Antibody recognition of a phage protein from Cyanophyceae

A serine flanked by a tyrosine and a phenylalanine marked the site on the target, a phage protein from Cyanophyceae. It lay on a strand, near hydrophobic side chains and acidic loops.

Target sequence: MKVGDLVRLKQPFRPTITSPETFYFGKVAGIIATESDPEVLVYLCNSDGSEIYVDELGYQAIYSFRLDEVEC

Starting antibody Fv: VH: EVQLVESGGGLIQPGGSLRLSCSASEFNIGGQYLTWVRQAPGKGLEWVSIIRNPSSKEYADSVKGRFSISRDDSRNTLYLQMNSLRAEDTAVYYCARIIVYDDSGTLIMTVAIWGQGTMVTVSS VL: QSALTQPPSASGSPGQSVTISCTGTRSDLGDDGYVSWYQQHPGKAPKLIISETNKRPSGVPARFSGSKSGNRASLTVSGLQTEDEADYYCSSLDRSLFVVVFGTGTKVTVL

The predicted pose of the binder on its target:
């Protein structure tokens, strides 16, 4: 797994409570090795990674998942 | 409008325990970086703890081993369990939402949204 | 990493400029580090006034500006007004722990 890879979220992710928008894929932005567990940093995206979610504050925000929450 | 609300503060004796809650509205706390920051009366901001995902947590040395950060995604709530409290833990405790994003290959962490704070007083 | 270093106080008369420094290490404020600045009035939560070293969020007056050179960042308040009397904190990413660190804080007094 490397930066730029497309990953599938094992559980569909809904970034806001007030919107039904749900994401099934992430585009890897980084992988952080810590003393506890590796985390996978992703942009939320459509199925081919061509459309990146922009949050309510106007950022292409990066979301953190455990390695076991995603699959290639 | 108001995205984060802290609760659970109060007066406690040294050695006691409290659990702080931080309820989020409008956004899903899952996948988000969330932090606790405290401020003793008349003093500066002191970072306390961060949760990046359920398995990825960090603590300031001053609270390590005594405090535990957690979240419950089903209740959209962040927690801080505070044990073995000391007088020096007296502070207003803020929860805050961190936005992580990239600028040309450099990750940026911005503490974008702050709660109103909850007061914890540790005194005999 | 420990807190970023700020002067404990600064003061100016209305209409003057006040500049607050924030000094870190290469691991938090080095060549490509970003800084944020927060304003805090008594009894209130901190408010973000500068992000990404020099960007003002919507609603922040233009008299607030930020800059950075090496491991030193600066916040300048020009045209000082009485409501600018507050505590100011810088903040950055500690890359060794991947956590947020805060500066020691500066109390700005309007004379």
């Amino acid at each position: 797994m490397k930066v730029g890879d497309l990953v599938r979220l094992k559980q569909p992710f809904r970034p806001t409570i007030t919107s039904p928008e749900t994401f099934y894929f992430g585009k890897v932005a980084g992988i952080i090795a810590t003393e506890s567990d590796p985390e996978v940093l992703v942009y939320l995206c459509n199925s081919d990674g061509s459309e990146i979610y922009v949050d309510e504050l106007g950022y292409q925000a990066i979301y953190s998942f455990r390695l076991d929450e995603v699959e290639c | 409008e108001v995205q984060l609300v802290e609760s659970g503060g109060g007066l406690i004796q040294p050695g006691g325990s409290l659990r702080l809650s931080c309820s989020a509205s409008e956004f899903n706390i899952g996948g988000q970086y969330l932090t606790w920051v405290r401020q003793a009366p008349g003093k500066g901001l002191e970072w306390v703890s961060i949760i990046r995902n359920p398995s990825s947590k960090e603590y300031a040395d001053s609270v390590k081993g005594r405090f535990s950060i957690s979240r419950d995604d089903s209740r959209n709530t962040l927690y801080l369990q505070m044990n073995s409290l000391r007088a020096e833990d007296t502070a207003v405790y803020y929860c805050a939402r961190i936005i992580v994003y990239d600028d040309s290959g450099t990750l940026i962490m911005t503490v974008a949204i702050w709660g109103q704070g909850t007061m914890v007083t540790v005194s005999s | 990493q420990s807190a970023l270093t700020q002067p404990p106080s600064a003061s100016g008369s209305p209409g003057q400029s006040v500049t607050i420094s924030c000094t870190g290490t290469r691991s938090d404020l080095g060549d490509d580090g970003y800084v944020s600045w927060y304003q805090q009035h008594p009894g209130k939560a901190p408010k973000l006034i500068i992000s990404e070293t020099n960007k003002r969020p919507s609603g922040v007056p233009a008299r607030f500006s930020g800059s950075k050179s090496g491991n030193r960042a600066s916040l300048t308040v020009s045209g000082l007004q009485t409501e600018d009397e507050a505590d100011y904190y810088c903040s950055s990413l500690d890359r060794s722990l991947f956590v947020v660190v805060f500066g020691t804080g500066t109390k700005v007094t309007v004379l």

Antibody residues are marked VH or VL and numbered sequentially along each chain; unmarked residues belong to the target. All structures and outcomes were computed from models of the interface, and none was measured.

The first candidate combined VH G31S, Y33H, S55G and I99P. The original residues had touched, respectively, the S64 backbone; E39, L41 and S64; S36, D37 and R66; and L57 and Y59. It was predicted to bind worse than the start, which remained the current lead. The antibody shifted, VH S31 bonded to E56 instead, and bonds to R14 and I17 disappeared, suggesting that CDR-H1 had slipped out of register.

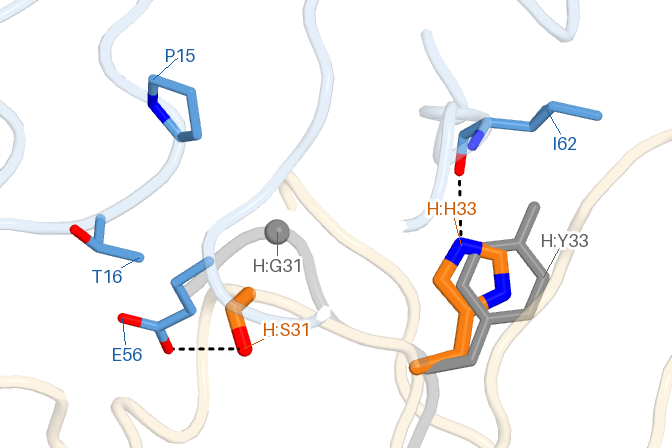
VH G31S and Y33H near P15, E56 and I62, with old side chains gray (overlaid on the new pose), new ones orange and target residues blue. Each close-up shows one of several predicted models, with close polar atoms joined by dashes; the text goes by what most predictions agree on, which may be fewer bonds.

The next candidate carried VH N28V, G31N, Q32L and S55E. The three CDR-H1 positions had contacted the F13–P15 loop, S64 and Y63, while VH S55 had bonded to S36 and D37. It was a better predicted binder and became the current lead. VH N31 kept the backbone pairing with S64, added a side-chain bond to that backbone and lay against F13 and F65. VH V28 and VH L32 retained P15 and Y63. Filling the space beside the aromatic rings may have outweighed losses that included the VH R52 salt bridge to E39.

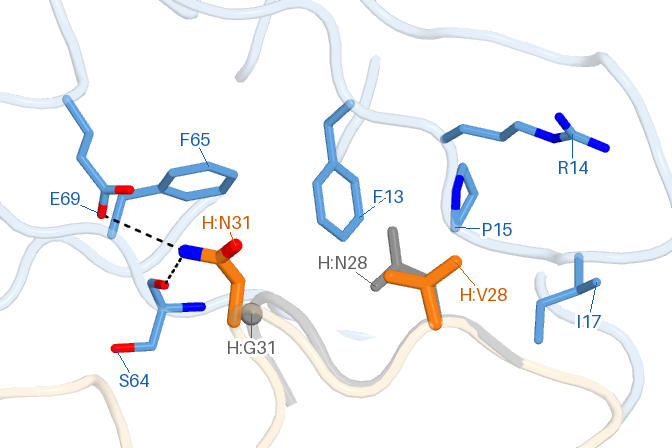
VH N28V and G31N beside F13, P15, S64 and F65.

VH P54D and V100Y replaced a proline that grazed R66 and a CDR-H3 valine that held I62 by backbone and side chain. Predicted binding was far worse. VH Y100 reached L41 but lost the backbone bond, and VH D54 sat close to E39, probably repelling it.

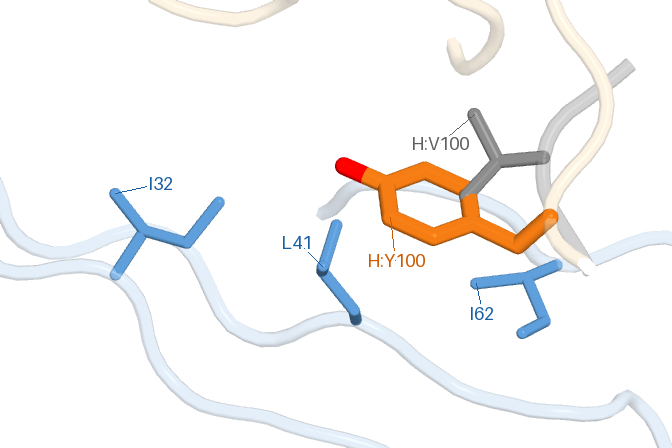
VH V100Y with I32, L41 and I62.

VH N53S and R97T altered a hydrogen-bond partner of S64 and a salt-bridge partner of D55. The pair was expected to hurt greatly. Both interactions vanished, plausibly because the shorter side chains could not reach.

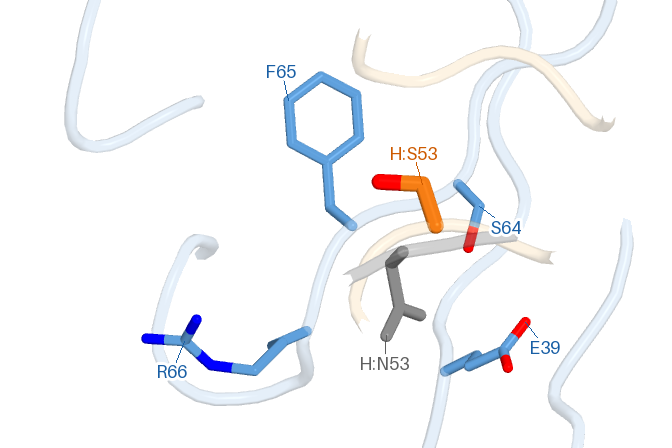
VH N53S near E39, S64 and R66.

Another candidate joined VH G30W, Y33W and I99M with VL F98M. The glycine had skimmed F13, the tyrosine had met E39, L41 and S64, the isoleucine L57 and Y59, and the phenylalanine I32. It was a far poorer predicted binder. VH W33 settled on I32, while the other replacements made little or no contact, suggesting that hydrophobicity could not make up for poor shape.

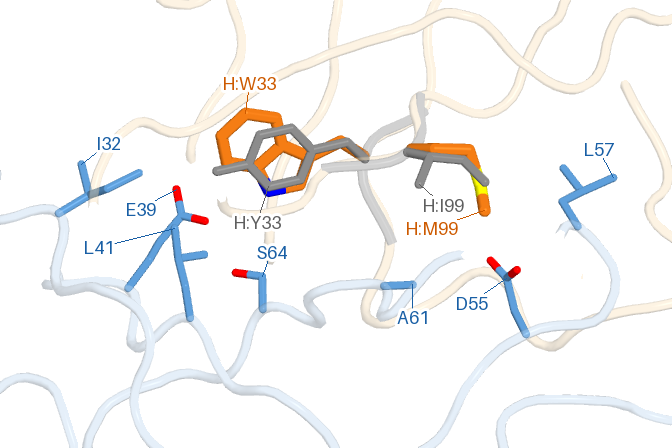
VH Y33W and I99M among I32, E39, L41 and L57.

VH Y33F and L107F removed the hydroxyl that bonded to E39 and enlarged a leucine that only brushed L41 and I62. This candidate was predicted to bind better and became the current lead. VH F107 covered A29, L41 and I62, and VH F33 rested on I62 and S64. VH R52 regained its salt bridge to E39, and the VH D102 backbone bonded to Y43. Fuller coverage of the hydrophobic strands probably helped, though neither substitution was tested alone.

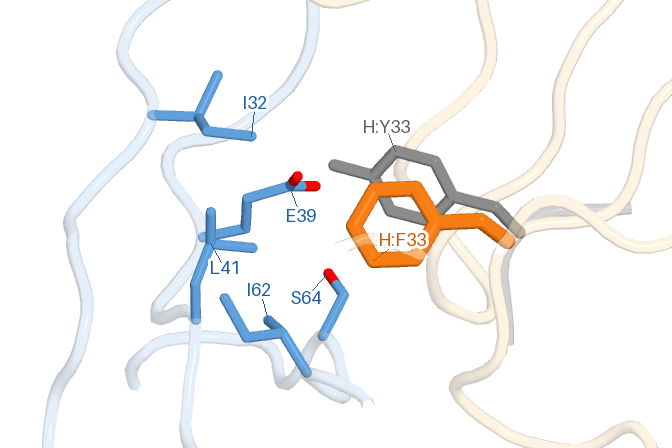
VH Y33F with E39, L41, I62 and S64.

VH E26T, G30W and V100Y came with VL F98V. The old residues had, in order, bonded to the I17 backbone, grazed F13 and Y63, held I62, and covered I32 and L41. The set was expected to hurt. Backbone bonds to I17 and I62 survived, but VL V98 no longer reached L41 and VH F33 left I62 and S64, pointing to looser packing.

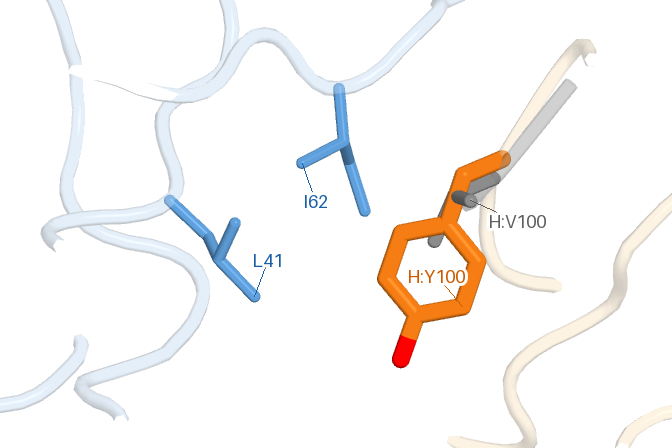
VH V100Y beside L41 and I62.

VL F98V appeared again with VH G30Y, N53Q and E58K, where the glycine had lain near F13, the asparagine had bonded to S64 and the glutamate to S36. The model made binding far less likely. VH Y30 bonded to E69 and VH K58 paired with E35, but VH Q53 abandoned S64 and VL V98 lost the target. Peripheral gains apparently could not repay those losses.

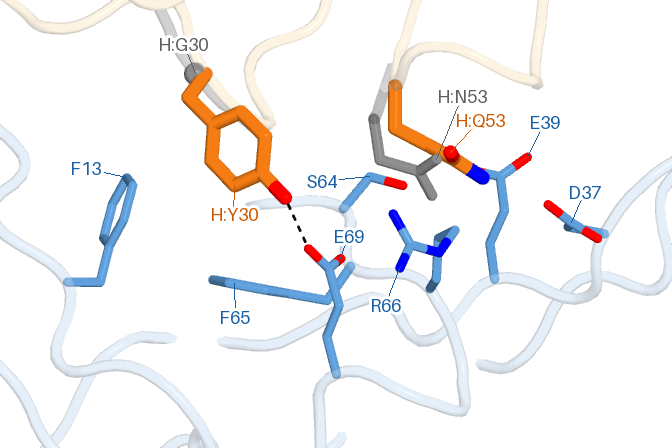
VH N53Q and G30Y near F13, E39, S64 and E69.

VH N31Q, V100H, D102R and I113K changed residues that touched S64 and its aromatic neighbours, I62, Y43 and L57, respectively. The candidate was predicted to bind far worse. Their backbone bonds persisted, but side-chain bonds to S64 and Y43 were lost, as was packing against I62 and L57. New contacts with V3, A29 and Y63 seemed insufficient compensation.

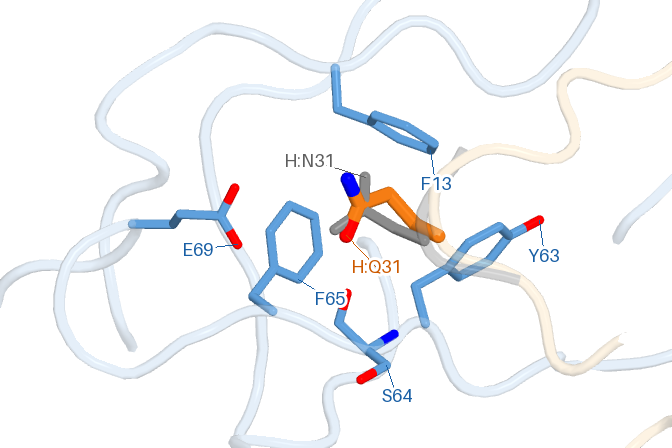
VH N31Q among F13, Y63, S64 and F65.

VH L32F, F33L and E58G, with VL F98L, altered contacts to the I62–S64 strand, S36, I32 and L41. The result was a much poorer predicted binder. The model could not place the antibody reliably, so contacts offered no explanation.

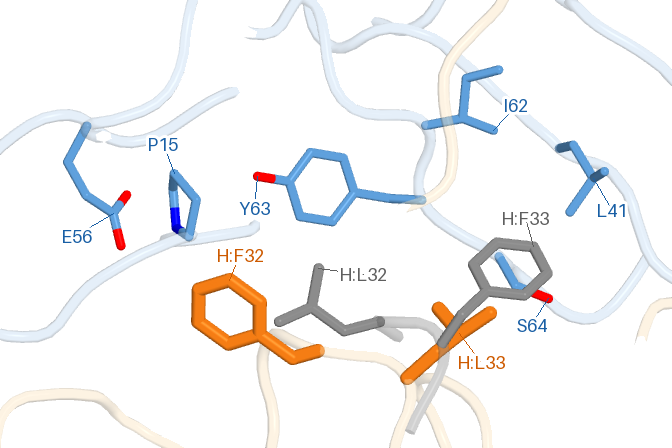
VH F33L and L32F with I62, Y63 and S64.

VH E26G, E55P, Y101K and F107N replaced partners of I17, R66, Y59 and the A29/L41/I62 patch. They were expected to hurt badly. VH N107 bonded to the A29 backbone, but the packing of both rings was gone, and the antibody moved, breaking backbone pairings with P15 and S64. Polar side chains probably suited these nonpolar surfaces poorly.

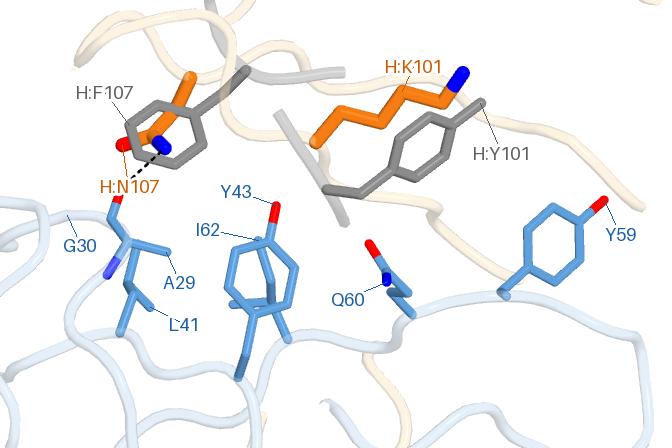
VH F107N and Y101K near A29, L41, Y59 and I62.

VH N31I and N53K exchanged both asparagines that bonded to S64. Binding became much less likely, by the model. VH I31 lay against F13, P15 and Y63, and VH K53 formed a salt bridge with E69. However, CDR-H1 lost its backbone bonds to P15, I17 and S64, the likely cause.

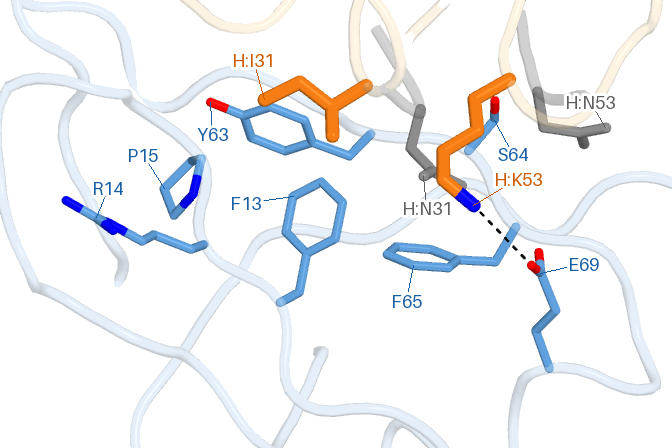
VH N31I and N53K among F13, P15, S64 and E69.

VH R97P and F107L removed the arginine bridging D55 and E56 and the ring covering A29, L41 and I62. Predicted binding fell sharply, and no dependable pose emerged. Since earlier leads had tolerated the leucine, suspicion fell mainly on the lost charge or the proline's backbone constraint.

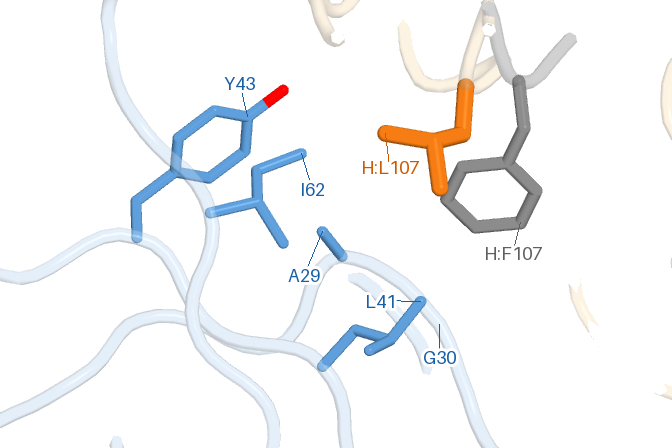
VH F107L beside A29, L41 and I62.

VH N31G and L32Q restored starting residues at positions that contacted F13 and Y63–F65, while VH E55T and S56N changed partners of R66 and E39. This was a far poorer predicted binder. The new CDR-H2 residues bonded to R66 and E39, but the restored pair made only glancing contact, and backbone bonds to P15 and I17 disappeared. The larger asparagine and the nonpolar leucine may have been steadying CDR-H1.

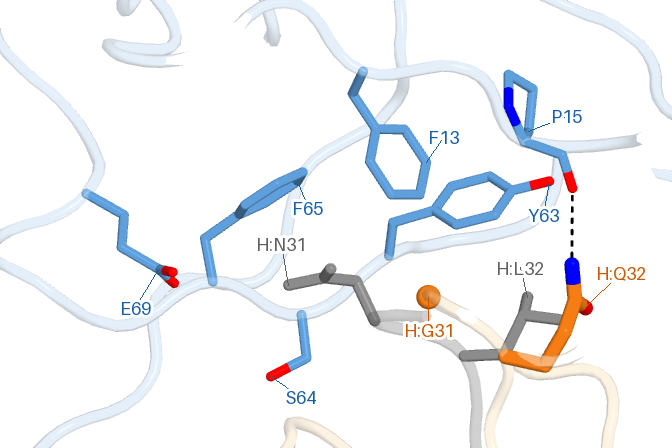
VH N31G and L32Q near F13, P15, Y63 and S64.

VH N53E and VL F98L changed an S64 partner and the ring over I32 and L41. The pair was predicted to bind much worse. VH E53 touched S64 without a hydrogen bond and approached E39, where repulsion was likely, while VL L98 kept only I32.

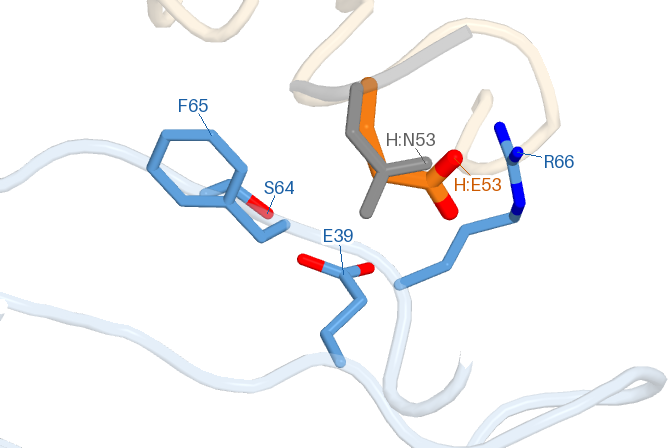
VH N53E with E39, S64 and R66.

VH E55Q, E58V and D102L, with VL F98D, replaced residues touching R66, S36, Y43 and the I32/L41 pair. They were expected to hurt severely. Like-charge contacts with D37 and E35 were relieved, but bonds to S36 and Y43 were lost and VL D98 made no lasting contact, probably because a carboxylate suited that hydrophobic surface poorly.

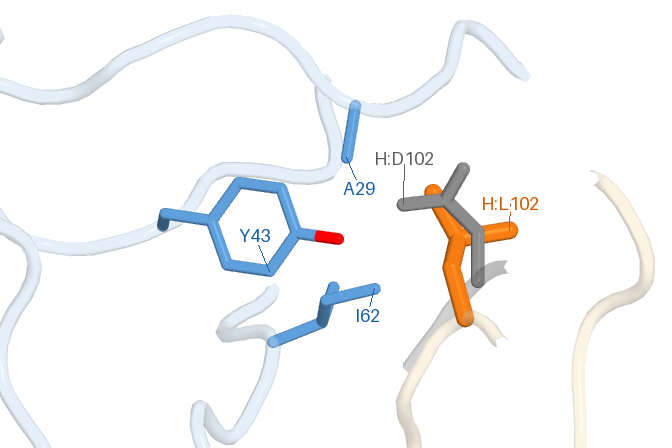
VH D102L near A29, Y43 and I62.

The best design was the sixth candidate, carrying VH N28V, G31N, Q32L, Y33F, S55E and L107F. It had a confidently modelled interface and was predicted to bind far better than the start.

Final sequence: VH: EVQLVESGGGLIQPGGSLRLSCSASEFVIGNLFLTWVRQAPGKGLEWVSIIRNPESKEYADSVKGRFSISRDDSRNTLYLQMNSLRAEDTAVYYCARIIVYDDSGTFIMTVAIWGQGTMVTVSS VL: QSALTQPPSASGSPGQSVTISCTGTRSDLGDDGYVSWYQQHPGKAPKLIISETNKRPSGVPARFSGSKSGNRASLTVSGLQTEDEADYYCSSLDRSLFVVVFGTGTKVTVL

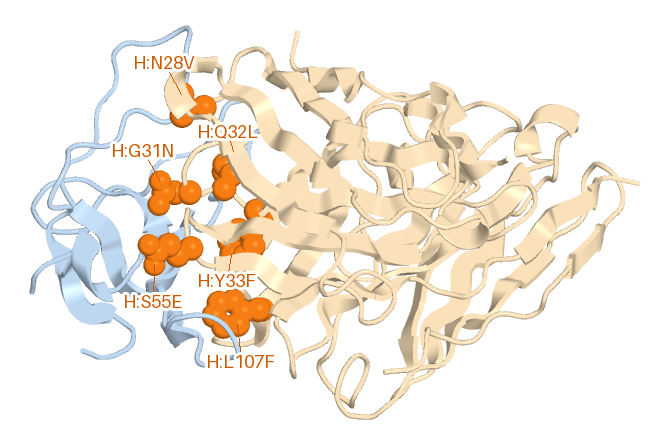
The final complex, with the target pale blue, the antibody pale orange and substituted side chains as orange spheres.

Because substitutions came in groups, preferences at single positions remained inferences. The predictions favored backbone pairing with P15, I17, I62 and S64, with asparagines at VH 31 and VH 53 bonding to S64. They favored aliphatic side chains at VH 28, VH 32 and VH 100, and phenylalanines at VH 33, VH 107 and VL 98 over the hydrophobic strands. Around these, VH R52 and VH R97 met the acidic E39, D55 and E56, and VH D102 bonded to Y43. The predictions disfavored acids at VH 53 or VH 54 beside E39, smaller or polar replacements for the rings, and peripheral contacts gained at the expense of the bonds to S64.